# A helical minibinder against a putative sensory transduction regulator

The starting design was a 93-residue minibinder that rested two helices against a putative sensory transduction regulator from Propionibacteriales, whose sequence here may represent a single domain. All structures and binding outcomes described were computed, and none came from an assay.

Target: MDVRTSTQRRWLRSHLSTLLATITGEPVTADGDGDFPVRGLTSQAWVRPRTGDPWGVQVFATAARDVPARVAVLREINEQNAAHLGTRVYWVEGLVVVDCFVFADAVTEETLTAVVGRVLHLADSIGPVLTALHGGTTFHSASSASAA

Starting design: SFENKSPEEKEEELLVAMTQAVAVGLEALRLAIKYKKKPSEETKELIEKALKELEKLYNEVKAKATPKDEKQVKALEALLKEAKEEAEKAFSQ

This is the structural model for those sequences.
Amino acid sequence: MDVRTSTQRRWLRSHLSTLLATITGEPVTADGDGDFPVRGLTSQAWVRPRTGDPWGVQVFATAARDVPARVAVLREINEQNAAHLGTRVYWVEGLVVVDCFVFADAVTEETLTAVVGRVLHLADSIGPVLTALHGGTTFHSASSASAA
Amino acid sequence: SFENKSPEEKEEELLVAMTQAVAVGLEALRLAIKYKKKPSEETKELIEKALKELEKLYNEVKAKATPKDEKQVKALEALLKEAKEEAEKAFSQ
Repeated sequence: MDVRTSTQRRWLRSHLSTLLATITGEPVTADGDGDFPVRGLTSQAWVRPRTGDPWGVQVFATAARDVPARVAVLREINEQNAAHLGTRVYWVEGLVVVDCFVFADAVTEETLTAVVGRVLHLADSIGPVLTALHGGTTFHSASSASAA
Repeated sequence: SFENKSPEEKEEELLVAMTQAVAVGLEALRLAIKYKKKPSEETKELIEKALKELEKLYNEVKAKATPKDEKQVKALEALLKEAKEEAEKAFSQ
């Protein structure tokens, strides 16, 4: 990793830490992977600084997990992608993921707030539907959270 | 057990259940509209699954709710009723 990439990563991480504290109203600390976690209602998101090409920020959320690979699931995902600009939804290894990318020079308080909000809102709306109809669980689930 | 949960944990579980219920209820309505435009056995089965899950989630919300949540519980009850009615109308067309 060269000096430019290391400098880009440090700047982006510091910038994200400042912005996310403002957006959420509390400090947000990067985890062991360098991702900044942001909790949804039923989903969980992370804000990931990406360096290199492209340089920017990926906001991604797990809407659901353990979702079976069915044509009906992929159809629903396709319908979501057709209905919503600026995000993508995909199934991978049982996970349903919503994400969006913002180029580094476009990352501001306003753009990050909008993207984090959009990603979480979509993930929170589709995860419960997919799991109710096809199986699996949302990232945060009422029934599994009560096990003692 | 659920009796040992903190007030914060109970509130979080209610919010999760409420979020799940609203999303499923809105999906049932969307599917009813889809069925009216293009009837299919697949869509009918999805509507029936959504309504079954919505009723389950509604009961979970009621069980977790306190008096301060009365407006939200009534709104969810109305959504359940509307979803059932729209599905019945769609199946009758």

The binder's first helix made most of the contacts. Glu12 formed a salt bridge with target Arg39, Val16 lay against target His140, Ser141 and Ala142, and Thr19 met target Leu41 and Thr42. Gln20, Ala23 and Glu27 followed the target helix bearing Ser125, Pro128 and Val129, while Arg30 paired with target Glu76. From the second helix, Glu42 paired with target Arg75, and Leu46 and Glu53 touched target Leu133 and Ala132, respectively.

Each design was made from, and compared with, the best one so far, called the reference.

## The salt bridges and the two binder helices

The edit of glutamate 42 to threonine was disfavored by the calculation. Glu42 had paired with target Arg75, and the variant could not be placed reliably. A short, neutral side chain presumably could not replace that charge pairing.

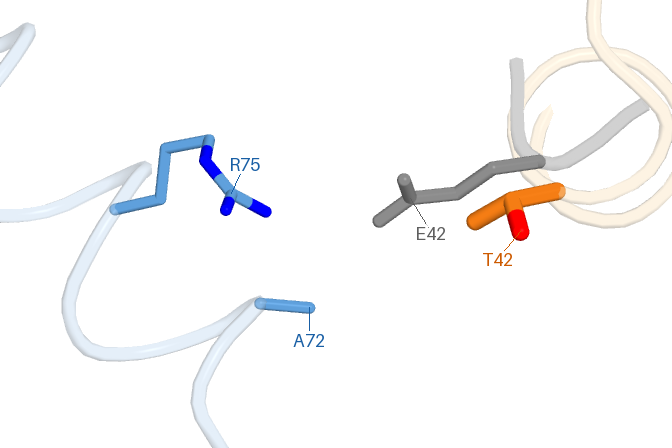
Glutamate 42 to threonine, with the old side chain gray, the new one orange, and target Ala72 and Arg75 blue. Throughout, dashed lines are the polar contacts of just the one model drawn; the text counts only contacts that most of the models share.

Changing valine 16 to lysine was predicted to be damaging. Valine had fitted against target His140, Ser141 and Ala142. No dependable pose emerged with lysine, whose long, charged side chain may have been costly to bury there.

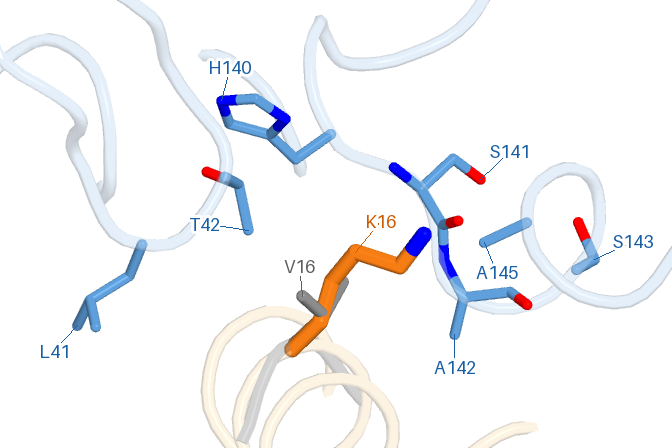
Valine 16 to lysine, overlaid on the earlier pose near target His140, Ser141 and Ala142.

The calculation disfavored arginine 30 to glutamine. The edit removed the charge that had paired with target Glu76, a plausible cause, although the new binding geometry was uncertain.

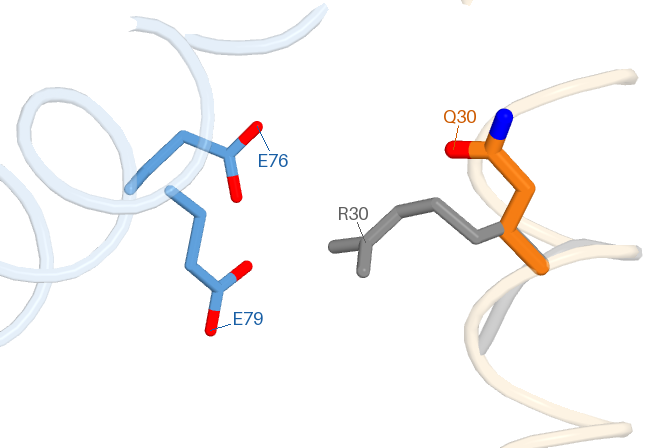
Arginine 30 to glutamine, overlaid on the earlier pose near target Glu76 and Glu79.

Leucine 57 to tyrosine was predicted to be damaging, so the starting design remained the reference. Leu57 had made no consistent target contact and the variant's placement was unresolved, leaving the result unexplained.

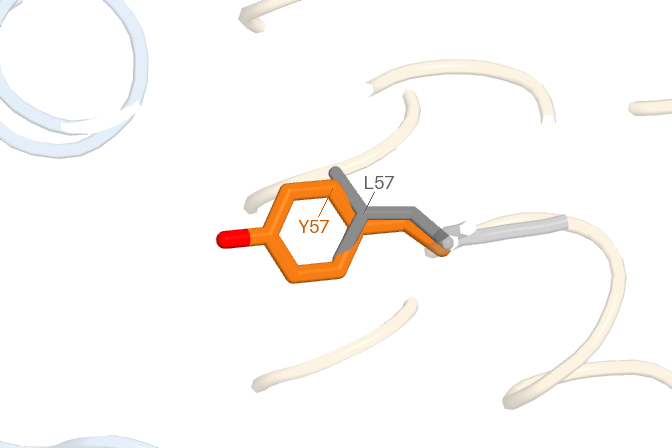
Leucine 57 to tyrosine, overlaid on the earlier pose, with no target residue close enough to draw.

Glutamate 27 to histidine was favored by the calculation, and this design became the reference. Both side chains lay against target Val129, but glutamate had also held a negative charge near target Glu76. The largely neutral histidine probably relieved that repulsion while preserving the packing. Binder Lys49 also gained contact with target Leu133.

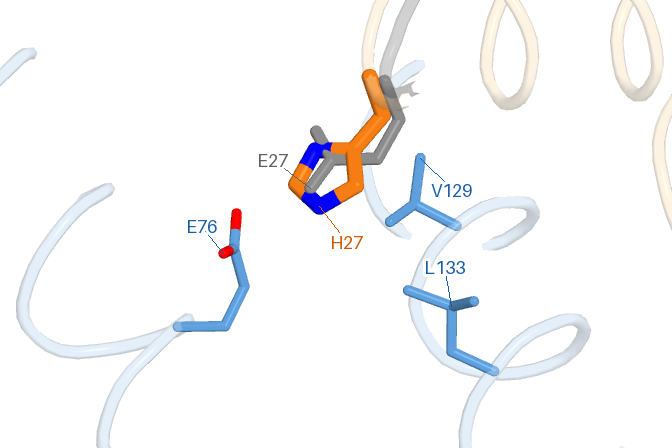
Glutamate 27 to histidine, beside target Glu76, Val129 and Leu133.

## The surface from target Ser125 to Ser146

Alanine 17 to leucine was predicted to be advantageous and was carried forward. Alanine had made no lasting contact, whereas leucine reached target Ala142, probably burying more nonpolar surface.

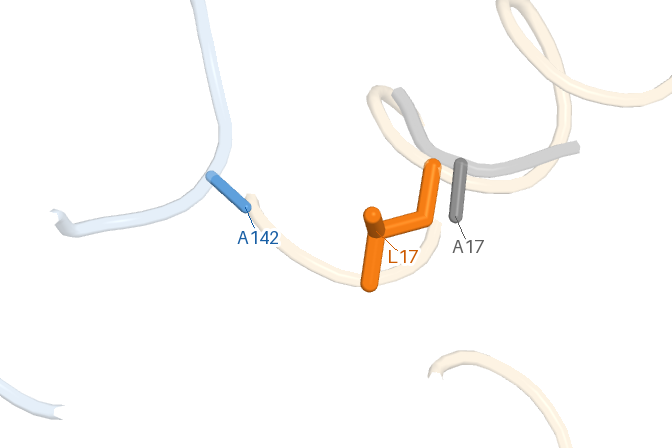
Alanine 17 to leucine, beside target Ala142.

A design combining glutamate 12 to isoleucine with valine 16 to tyrosine was strongly disfavored by the calculation. It yielded no trustworthy pose. Isoleucine could not keep the salt bridge to target Arg39, and tyrosine may have crowded target His140 and Ser141, but the two effects could not be separated.

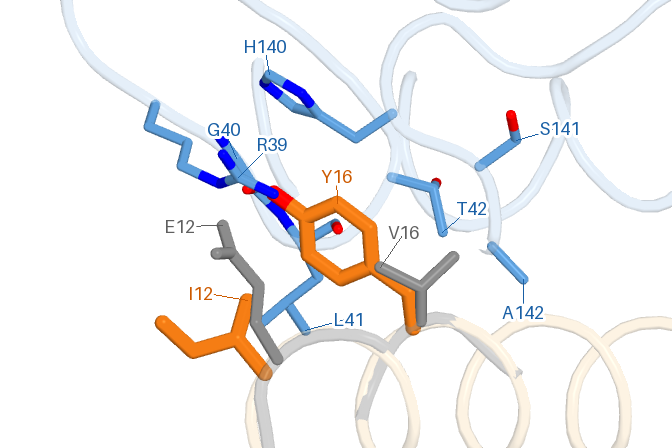
Glutamate 12 to isoleucine and valine 16 to tyrosine, overlaid on the earlier pose near target Arg39, His140 and Ser141.

Valine 16 to isoleucine with glutamate 53 to alanine was favored by the calculation, and both edits were kept. Ile16 retained target His140 and Ser141 and also reached target Ala142, while Ala53 only grazed target Ala132, where glutamate had packed. Either a fuller fit at position 16 or the removal of a charge beside a nonpolar patch could have helped.

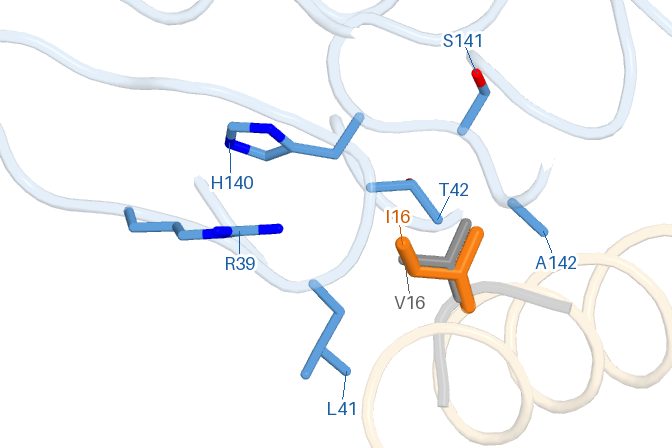
Valine 16 to isoleucine, among target Leu41, His140, Ser141 and Ala142.

Alanine 23 to serine was predicted to be damaging and was dropped. Alanine had sat against target Ser125 and Pro128, which serine merely brushed. Binder Gln20 gained hydrogen bonds to target Thr131 and the backbone of target Pro128, but Leu15 and Thr19 lost their packing on the target's Leu41 loop. The hydroxyl may have suited this close fit poorly and shifted the helix.

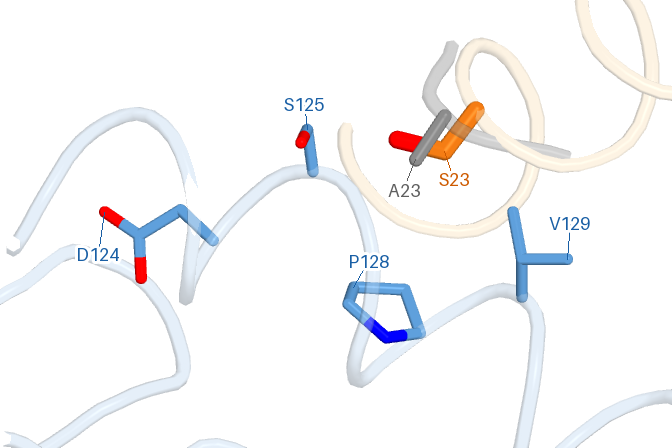
Alanine 23 to serine, facing target Asp124, Ser125, Pro128 and Val129.

Together, lysine 5 to methionine, glutamate 13 to valine and lysine 44 to arginine were predicted to be advantageous, giving a new reference. Lys5 had only skimmed target Ala142, whereas Met5 settled against target Ser146. Val13 touched target Ala142 as glutamate had, and position 44 made no steady contact in either form. Nonpolar side chains may have suited this patch better, though no edit was isolated.

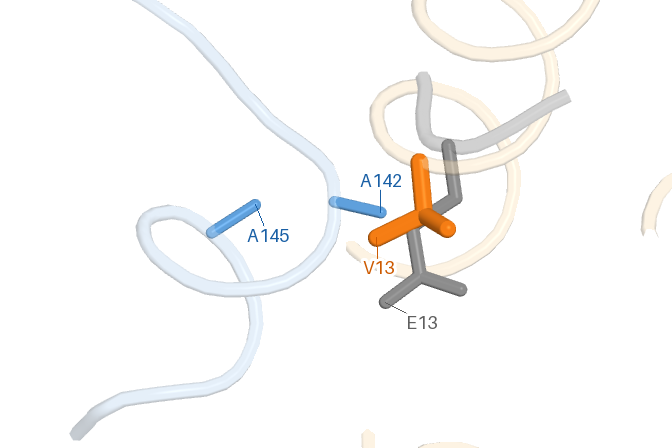
Glutamate 13 to valine, beside target Ala142 and Ala145.

## The middle of the first helix

Leucine 15 to isoleucine, glutamine 20 to lysine and leucine 54 to phenylalanine were jointly predicted to be tolerated, with no clear change, and the reference stood. Ile15 loosened the contact with target Leu41. Lys20 still met target Pro128 but exchanged the hydrogen bond to target Thr138 for packing, while Ile16 regained target Ala142, a contact absent from the reference. Position 54 stayed out of contact. Small gains and losses may have cancelled.

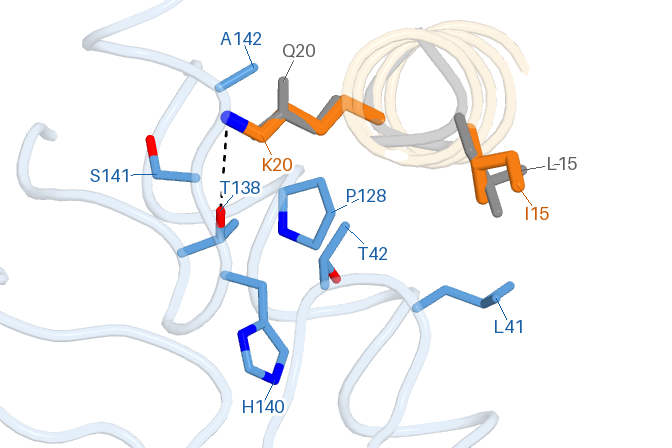
Leucine 15 to isoleucine and glutamine 20 to lysine, near target Leu41, Pro128 and Thr138.

The calculation disfavored valine 22 to glycine. Neither residue engaged the target, yet neighboring contacts rearranged: Leu15 lost target Leu41, Ala23 lost target Ser125, and Gln20 switched hydrogen-bond partners. Glycine tends to destabilize helices, so the harm was probably indirect.

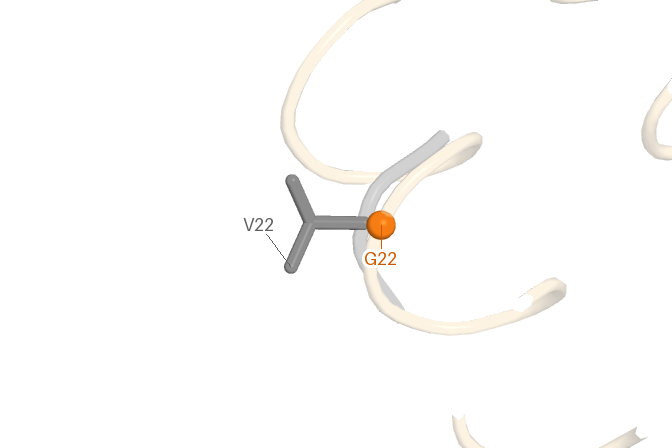
Valine 22 to glycine, with no target residue close enough to draw.

Pairing glutamine 20 to lysine with valine 22 to glycine was predicted to be damaging, and neither was kept. Lys20 again traded the hydrogen bond to target Thr138 for packing, and Gly22 made no contact. Glycine was the likelier cause, having been disfavored alone.

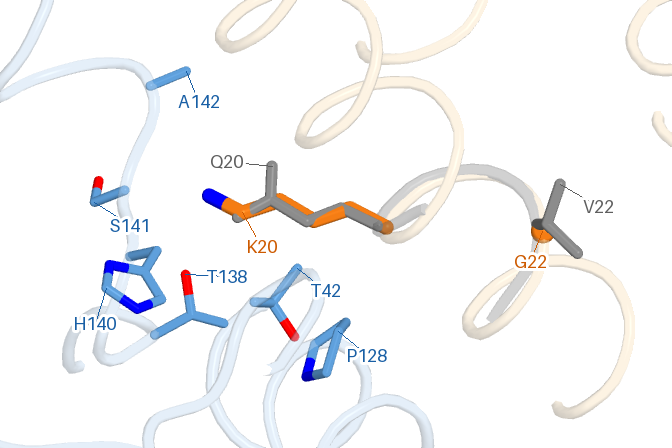
Glutamine 20 to lysine and valine 22 to glycine, with target Pro128 and Thr138.

## The flanks of the interface and the outer surface

Glutamate 12 to tyrosine, glutamate 42 to alanine and alanine 50 to threonine were together strongly disfavored by the calculation. The complex could not be modelled with confidence. Removing the partners of both target Arg39 and target Arg75 was a likely reason, although position 50, previously in light contact with target Leu133, may have contributed.

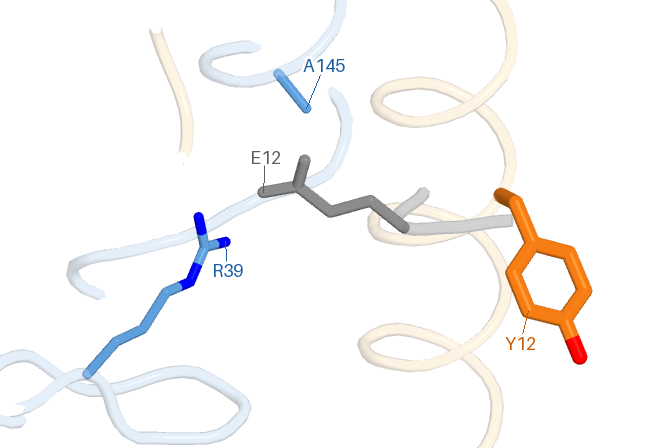
Glutamate 12 to tyrosine, overlaid on the earlier pose near target Arg39 and Ala145.

A design carrying leucine 15 to tyrosine, leucine 17 to valine and leucine 46 to asparagine was predicted to be severely damaging. Tyr15 still met target Leu41, but Val17 scarcely reached target Ala142, and Asn46 lost leucine's faint contact with target Leu133 and His134. Ala23 also lost target Ser125, and Gln20 changed hydrogen-bond partners. Reduced nonpolar packing may have been responsible, though no single edit could be blamed.

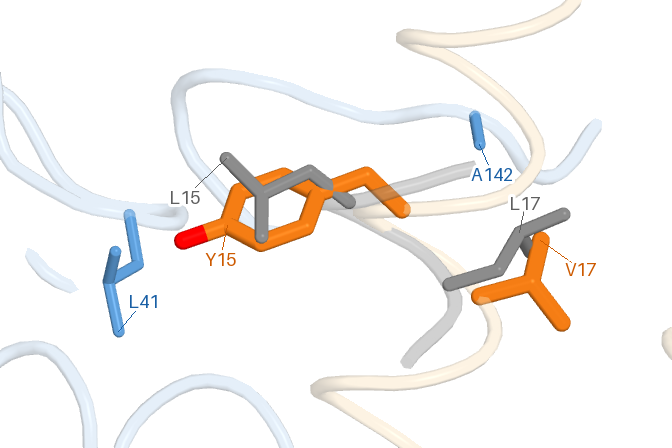
Leucine 15 to tyrosine and leucine 17 to valine, beside target Leu41 and Ala142.

The calculation strongly disfavored serine 1 to glycine combined with lysine 64 to phenylalanine. Neither position held a target contact before or after, so the contacts offered no explanation.

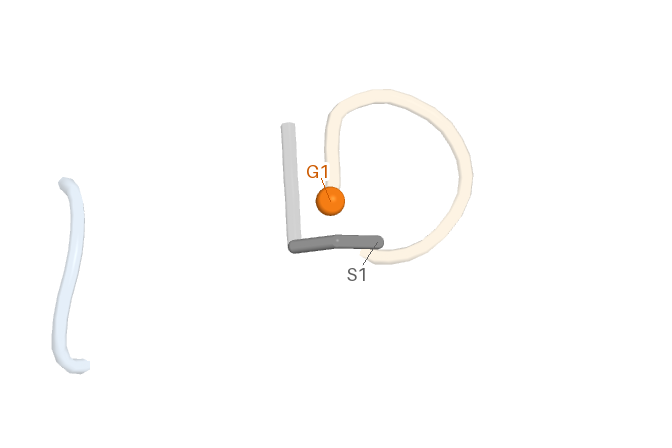
Serine 1 to glycine, with the old binder overlaid on the new pose and no target residue close enough to draw.

## The interface as a whole

The best design carried Met5, Val13, Ile16, Leu17, His27, Arg44 and Ala53. The calculation favored it over the start by a large margin and modelled its interface confidently.

Final design: SFENMSPEEKEEVLLILMTQAVAVGLHALRLAIKYKKKPSEETRELIEKALKALEKLYNEVKAKATPKDEKQVKALEALLKEAKEEAEKAFSQ

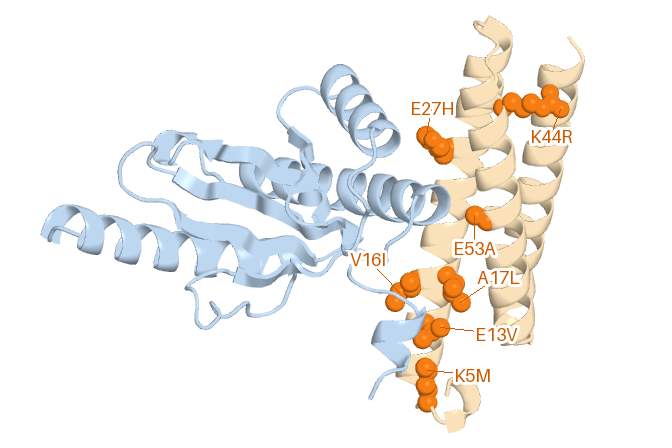
The final complex, with the target pale blue, the binder pale orange and side chains that differ from the start as orange spheres.

The predictions favored a largely uncharged helical face flanked by salt bridges. Aliphatic side chains at binder positions 13, 16 and 17 covered target His140 to Ala142, with Met5 on target Ser146. Leu15 and Thr19 met the target's Leu41 loop, and Gln20 hydrogen-bonded to target Thr138. A small alanine at position 23 suited target Ser125 and Pro128, and histidine at 27 suited target Val129. On the flanks, the acidic Glu12 and Glu42 paired with target Arg39 and Arg75. Lys34 paired with target Glu79, while Arg30, preferred to glutamine earlier, was no longer among the main contacts.

The predictions argued against removing the charges that formed salt bridges, placing an acid at position 27 near target Glu76, or introducing lysine at 16, glycine at 22 or serine at 23. Less certainly, since these came with other edits, they disfavored an aromatic ring at 16 and a shorter side chain at 17. They also cautioned against assuming that a position without target contacts was free to change.